The target is a lipoate–protein ligase from Thermoplasmata: MKVKNGILRGSLKVKGGKLIKCMIKLKEGKIKEIKISGDFFMHPEEKIEGLEKALKGVEFEKESIEEKLNEILRDVELVGIDKEDFINVIFSASPVNSNFS

The starting binder is a 73-residue minibinder: GVEKEVKRIANRLLGRNMKENGYEFDKESSKPSDDELKKLAKIIMRQVKKKEPEKKLEKLAIKMIKEFFKSLQ

Here is the predicted structure of the unmutated complex.
Amino acid sequence: MKVKNGILRGSLKVKGGKLIKCMIKLKEGKIKEIKISGDFFMHPEEKIEGLEKALKGVEFEKESIEEKLNEILRDVELVGIDKEDFINVIFSASPVNSNFS
Amino acid sequence: GVEKEVKRIANRLLGRNMKENGYEFDKESSKPSDDELKKLAKIIMRQVKKKEPEKKLEKLAIKMIKEFFKSLQ
């Protein structure tokens, strides 16, 4: 079942037992807002804010998100997370209970 | 010296990432693994302007990373 609207939350334990989390707000099948957090590092440091901003407006669909991530992360070094982990945490996200909205 | 330069670079890299990524400092899960320390050390070493043996720079970078995390406790 595809979610087109609402808030999704996901979490993933990666190699070494570290926890990576995300929150995704969807509107009409597109990312309205995304936050990814966890015990990872990015270099250059100034690219950190760019990732979340660049994913806004992207279709919540694996191929679309992979293409955007490849573009964003081309010149970025990651520690504690891989590109595939970004994909996996995003697509691990599931709807929050609507009774809390 | 070189140690001061390595410390400055390490603190900038680690401090900025902790702020921006919402790095959850949980003592059990927050410590970098040995593999992660080596990766972070290489990132730091590439930014060092002073010419030093690679093994010395790596050792200093690892030291500064560990001291950064120790200072948070």

The site centers on the target's F41, with D39, F40, M42 and H43 alongside. The target also presents an acidic helix (E45, E46, I48, E49), a strand carrying E77 and V79, and a lysine-rich stretch (K13, K18, K21). The binder meets it with its first two helices and the loop between them.

All structures and binding effects here are computed, not measured. Each round changes the parent, the best design so far.

Round 1 changes N to I at position 21, I to M at 43 and R to D at 46. Predicted binding weakens sharply, and no reliable pose emerges. The parent's N21 hydrogen-bonds to the target's F40 backbone, its I43 rests against target H43, and its R46 pairs with target E77. Isoleucine has no polar side chain, and aspartate would face a like charge, so either could be responsible.

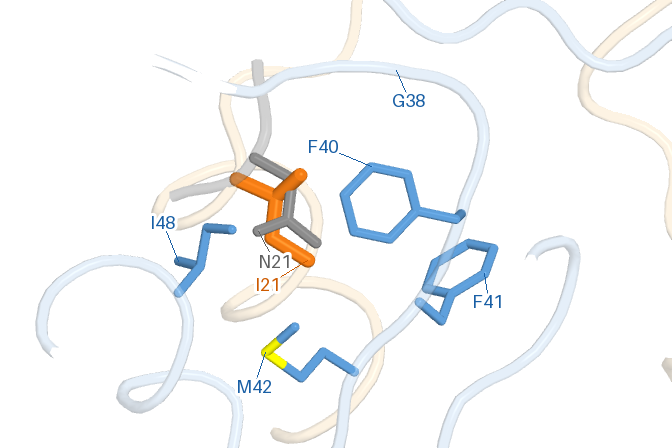
N to I at position 21 near target G38, F40 and F41, with the old side chain gray, the new orange and target residues blue. The close-ups each come from a single predicted structure, whose polar contacts are dashed; the description keeps to bonds found in a majority of the models.

Round 2 tries L to D at position 14, E to V at 20 and R to T at 46. The variant is predicted to bind far more weakly, again without a trustworthy pose. Aspartate puts a charge where leucine lay against the target's F41 ring, and threonine cannot form a salt bridge with target E77. These likely costs obscure whatever valine does.

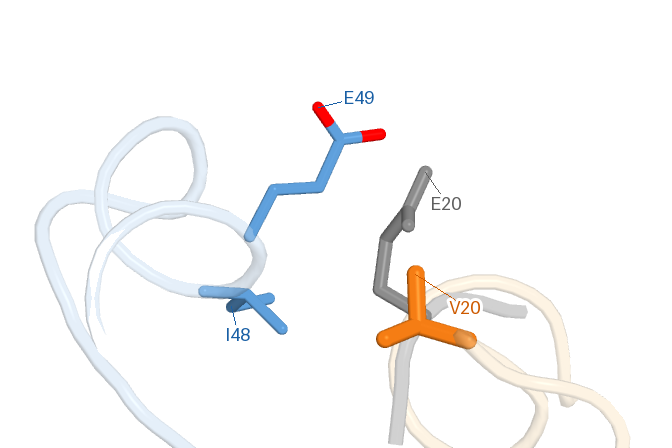
E to V at position 20, laid onto the parent's pose, beside target I48 and E49.

Round 3 combines E to R at position 20, L to I at 40 and E to L at 58. This is predicted to strengthen binding, and the variant becomes the parent. In helix 1, the binder's E20 sat near the like-charged target E49; arginine forms a salt bridge with it and contacts target E46 and I48. The binder's I40 retains leucine's contacts with target F41 and V79, while position 58 stays off the interface. The charge reversal is the likeliest contributor, though it is not tested alone.

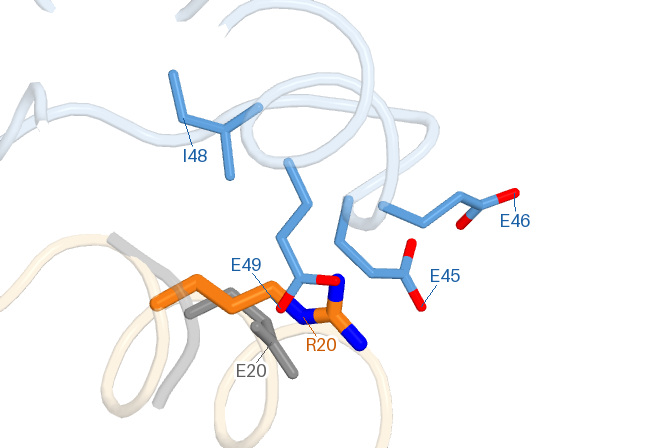
E to R at position 20 among target E45, E46, I48 and E49.

Round 4 changes S to T at position 29 and E to T at 36. Computed binding falls steeply, and the binder cannot be placed with confidence. Both original residues hold the target's K18, S29 by a backbone hydrogen bond from the loop and E36 by a salt bridge from helix 2. Threonine keeps the backbone groups but supplies no charge, which casts more suspicion on position 36.

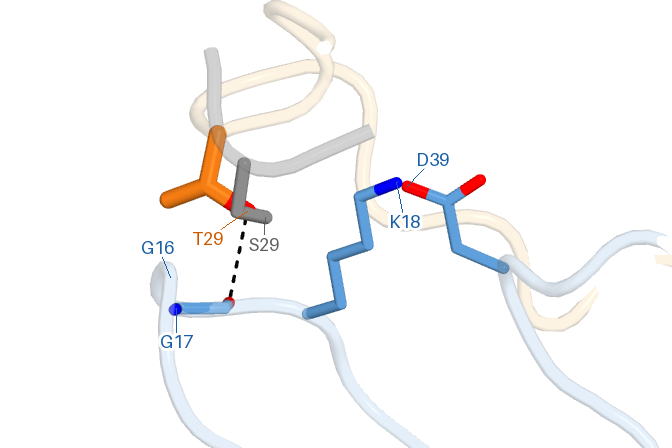
S to T at position 29 near target G17, K18 and D39.

Round 5 tests N to P at position 17 and I to L at 43. Much weaker binding is predicted, with no dependable pose. The parent's N17 lies against target F41 and hydrogen-bonds to the target's M42 backbone. Proline cannot donate that bond and tends to break helices, so it looks more disruptive than reshaping the hydrophobic side chain at 43.

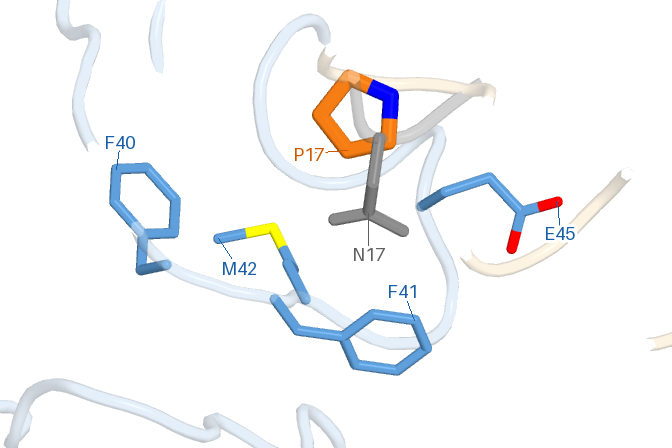
N to P at position 17, laid onto the parent's pose, near target F41 and M42.

Round 6 brings R to K at position 12, L to G at 14 and Y to R at 23. Together they are predicted to weaken binding greatly. Position 12 has no lasting contact either way. Glycine gives up the packing on target F41, and arginine loses tyrosine's contact with target D39 despite offering an opposite charge. Lost packing is a plausible explanation.

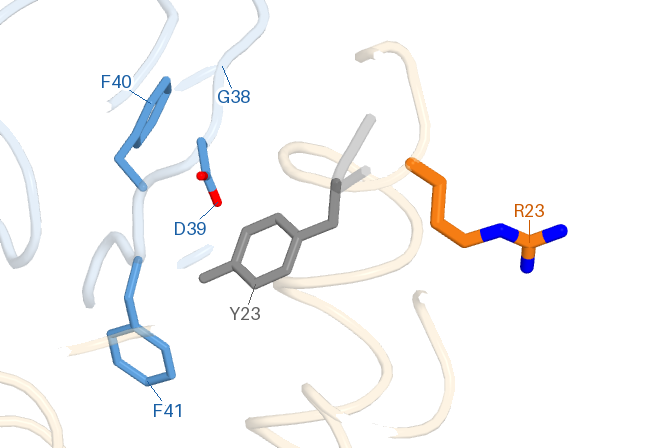
Y to R at position 23 near target D39, F40 and F41.

Round 7 changes S to N at position 29 and E to I at 36. The prediction is far weaker binding and an unresolved pose. Isoleucine might suit the target's V79, which the binder's E36 also touches, but it cannot pair with target K18. As in round 4, position 29 changes too, so the cause remains shared.

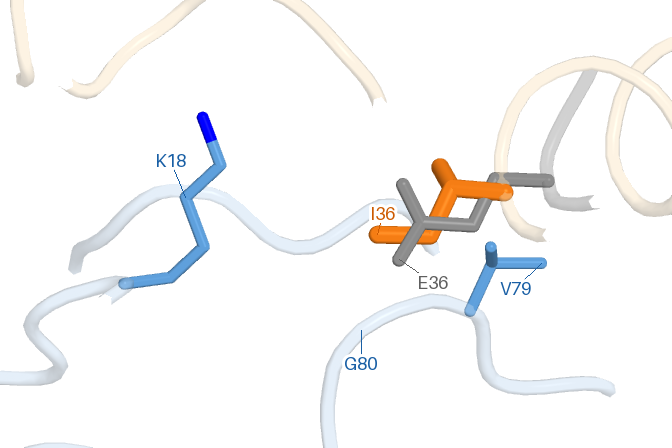
E to I at position 36 beside target K18 and V79.

Round 8 makes R to Y at position 12, R to P at 20 and N to M at 21. This design is predicted to bind more weakly. Tyrosine only grazes target E45, proline loses the salt bridge to target E49, and methionine brushes target S37 instead of bonding to the backbone of G38 and F40. The binder's K19 finds target E52, but R16 leaves target E45, suggesting that helix 1 has shifted.

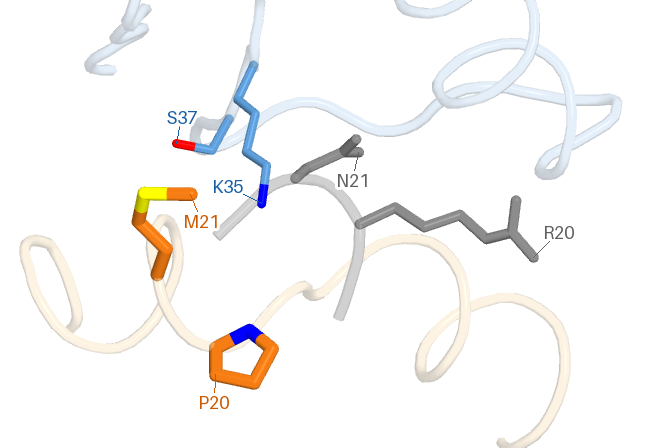
N to M at position 21 and R to P at 20, with the old binder laid onto the new pose, near target K35 and S37.

Round 9 changes K to E at position 39 and R to E at 46, and predicted binding weakens. Position 39 still lies against target V79, but position 46 now brings a negative charge to target E77, probably turning attraction into repulsion. The binder's N21 also loses its hydrogen bonds to the target backbone.

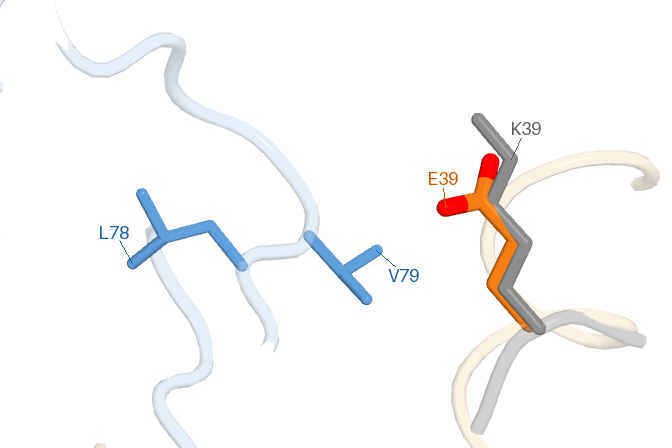
K to E at position 39 beside target L78 and V79.

Round 10 tries L to N at position 13, K to F at 39 and R to H at 46. Weaker binding is again predicted. Asparagine stays on target F41 and adds a hydrogen bond to target E45, while phenylalanine keeps the contact with target V79. Histidine, shorter than arginine and mostly neutral, no longer holds target E77, a loss that may outweigh the new bond.

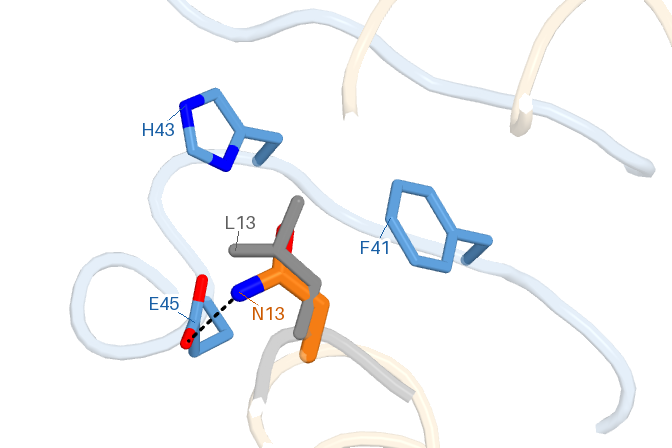
L to N at position 13 near target F41, H43 and E45.

Round 11 changes L to M at position 13 and R to L at 20. The variant is predicted to bind more tightly and replaces the parent. Long, flexible methionine reaches target H43 and E45 as well as F41. Leucine surrenders the salt bridge but packs against target E45 and E49, while the binder's R16 switches its pairing from target E45 to E46. Position 20 apparently needs no positive charge, since glutamates also offer carbon atoms to pack against.

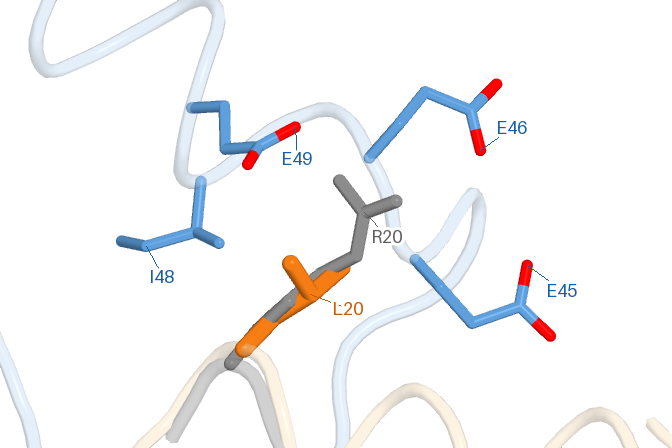
R to L at position 20 among target E45, E46, I48 and E49.

Round 12 tests S to T at position 29, R to K at 46 and Q to K at 47. The set is predicted to weaken binding. Yet threonine makes a backbone hydrogen bond to target K18, the binder's K46 keeps the salt bridge to target E77, and its K47 settles against target H43. These contacts do not explain the decline.

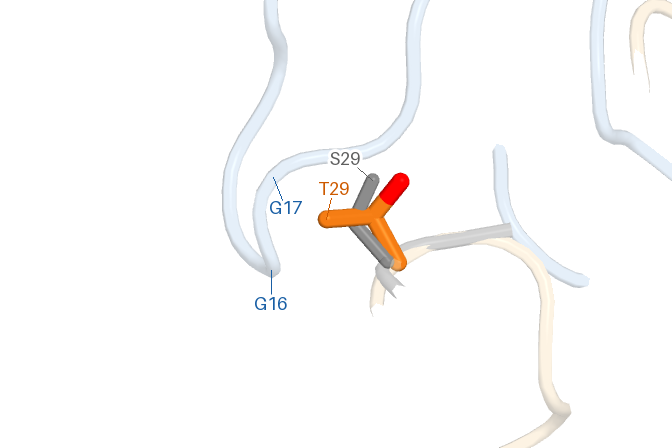
S to T at position 29 beside target G16 and G17.

Round 13 changes M to L at position 13, L to E at 20 and M to Y at 64. Modelled binding becomes much weaker. Of methionine's contacts, leucine keeps only target F41. Glutamate again sits near the like-charged target E49, and the binder's R16 loses target E46. Position 64 is off the interface, so the two reversions are the clearer suspects, although an effect on the fold is possible.

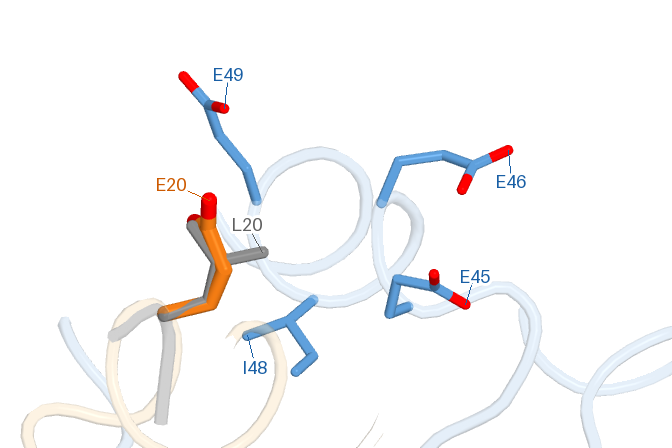
L to E at position 20 among target E45, E46, I48 and E49.

Round 14 combines R to G at position 16, N to T at 21 and E to F at 36. A large loss of binding is predicted. Glycine forfeits the salt bridge to target E46. Threonine keeps the backbone bond to target G38 but loses the bond to F40. Phenylalanine covers target V79 and G80 but cannot pair with target K18, which also loses its bond to the binder's K31. The extra packing seems a poor trade for these polar contacts.

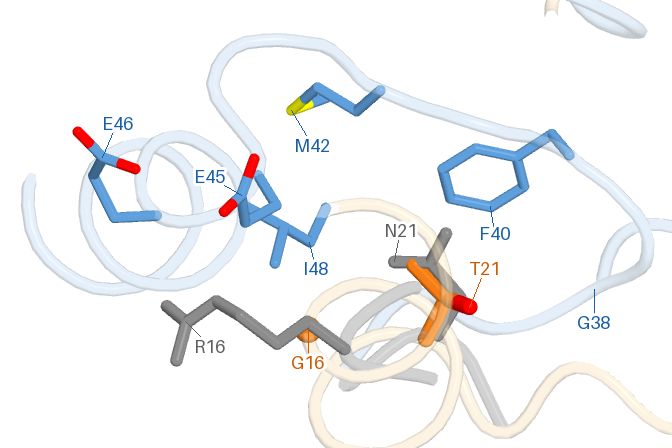
N to T at position 21 and R to G at 16 near target G38, F40, E45 and E46.

Round 15 makes L to M at position 14, E to D at 24 and E to D at 36. Though conservative, these changes are predicted to weaken binding. The binder's M14 stays on target F41, and its D24 gains a backbone bond to target D39. Its D36, one carbon shorter than glutamate, loses target K18, suggesting that reach matters as well as charge. The binder's M13 and I43 also slip off target F41.

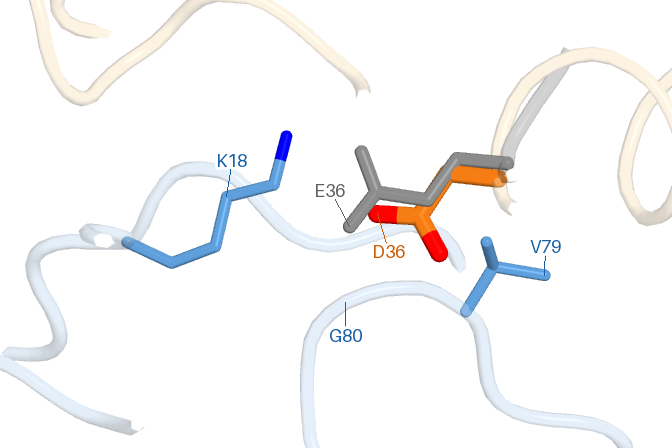
E to D at position 36 near target K18, V79 and G80.

Round 16 changes the loop with E to L at position 24, E to D at 28 and S to T at 30. Tighter binding is predicted, and these changes are kept. Leucine only skims target G38 and D39 but removes a negative charge there. Position 28, previously free, makes a backbone hydrogen bond to target K13. Where serine bonded to target D39, threonine bonds to G17, K18 and D39. The binder's unchanged D26 now packs against target L19 and pairs with target K21, so the whole loop probably sits better.

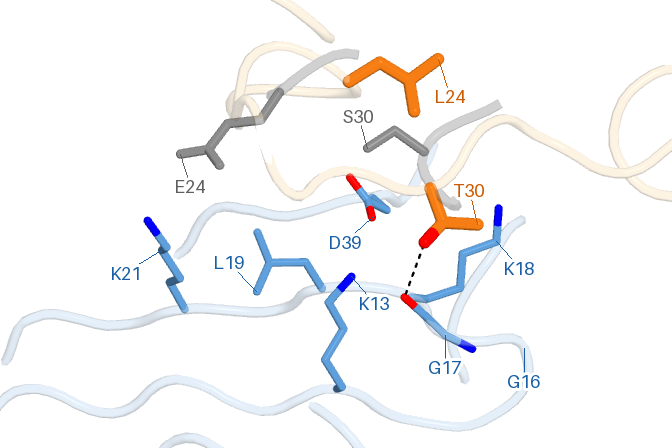
S to T at position 30 and E to L at 24 near target G17, K18, K21 and D39.

This is the best design overall, predicted to bind far more tightly than the start, with a confidently modelled interface: GVEKEVKRIANRMLGRNMKLNGYLFDKDSTKPSDDELKKIAKIIMRQVKKKEPEKKLLKLAIKMIKEFFKSLQ

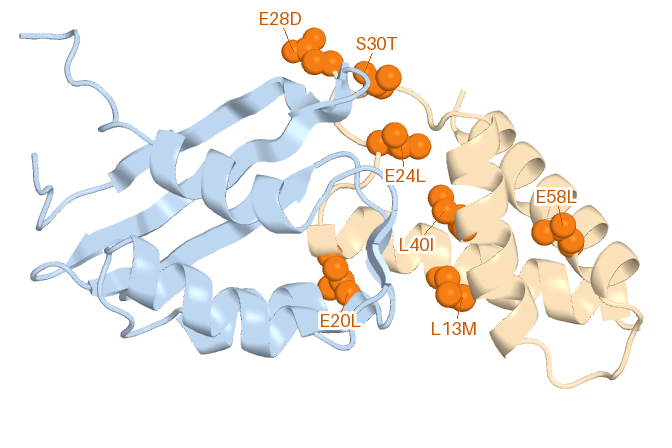
The final complex, with the target pale blue, the binder pale orange and side chains that differ from the start as orange spheres.

The predictions favor a hydrophobic cluster around the target's F41, built from the binder's M13, L14, Y23, I40 and I43. Beside it, they favor asparagines at binder positions 17 and 21 to hydrogen-bond with the target backbone. Charges at the rim work best when complementary and able to reach: binder R16 to target E46, binder E36 to target K18, binder R46 to target E77 and binder D26 to target K21. Leucine at binder position 20 suits the acidic helix, and a loop with L24, D28 and T30 fits along the target's lysine-rich stretch and D39.

They disfavor acids facing target E49 or E77, proline or glycine at the contact positions of helix 1, and shortening or neutralizing the binder's E36. Because every round combines changes, each of these preferences is an inference from the pattern across variants.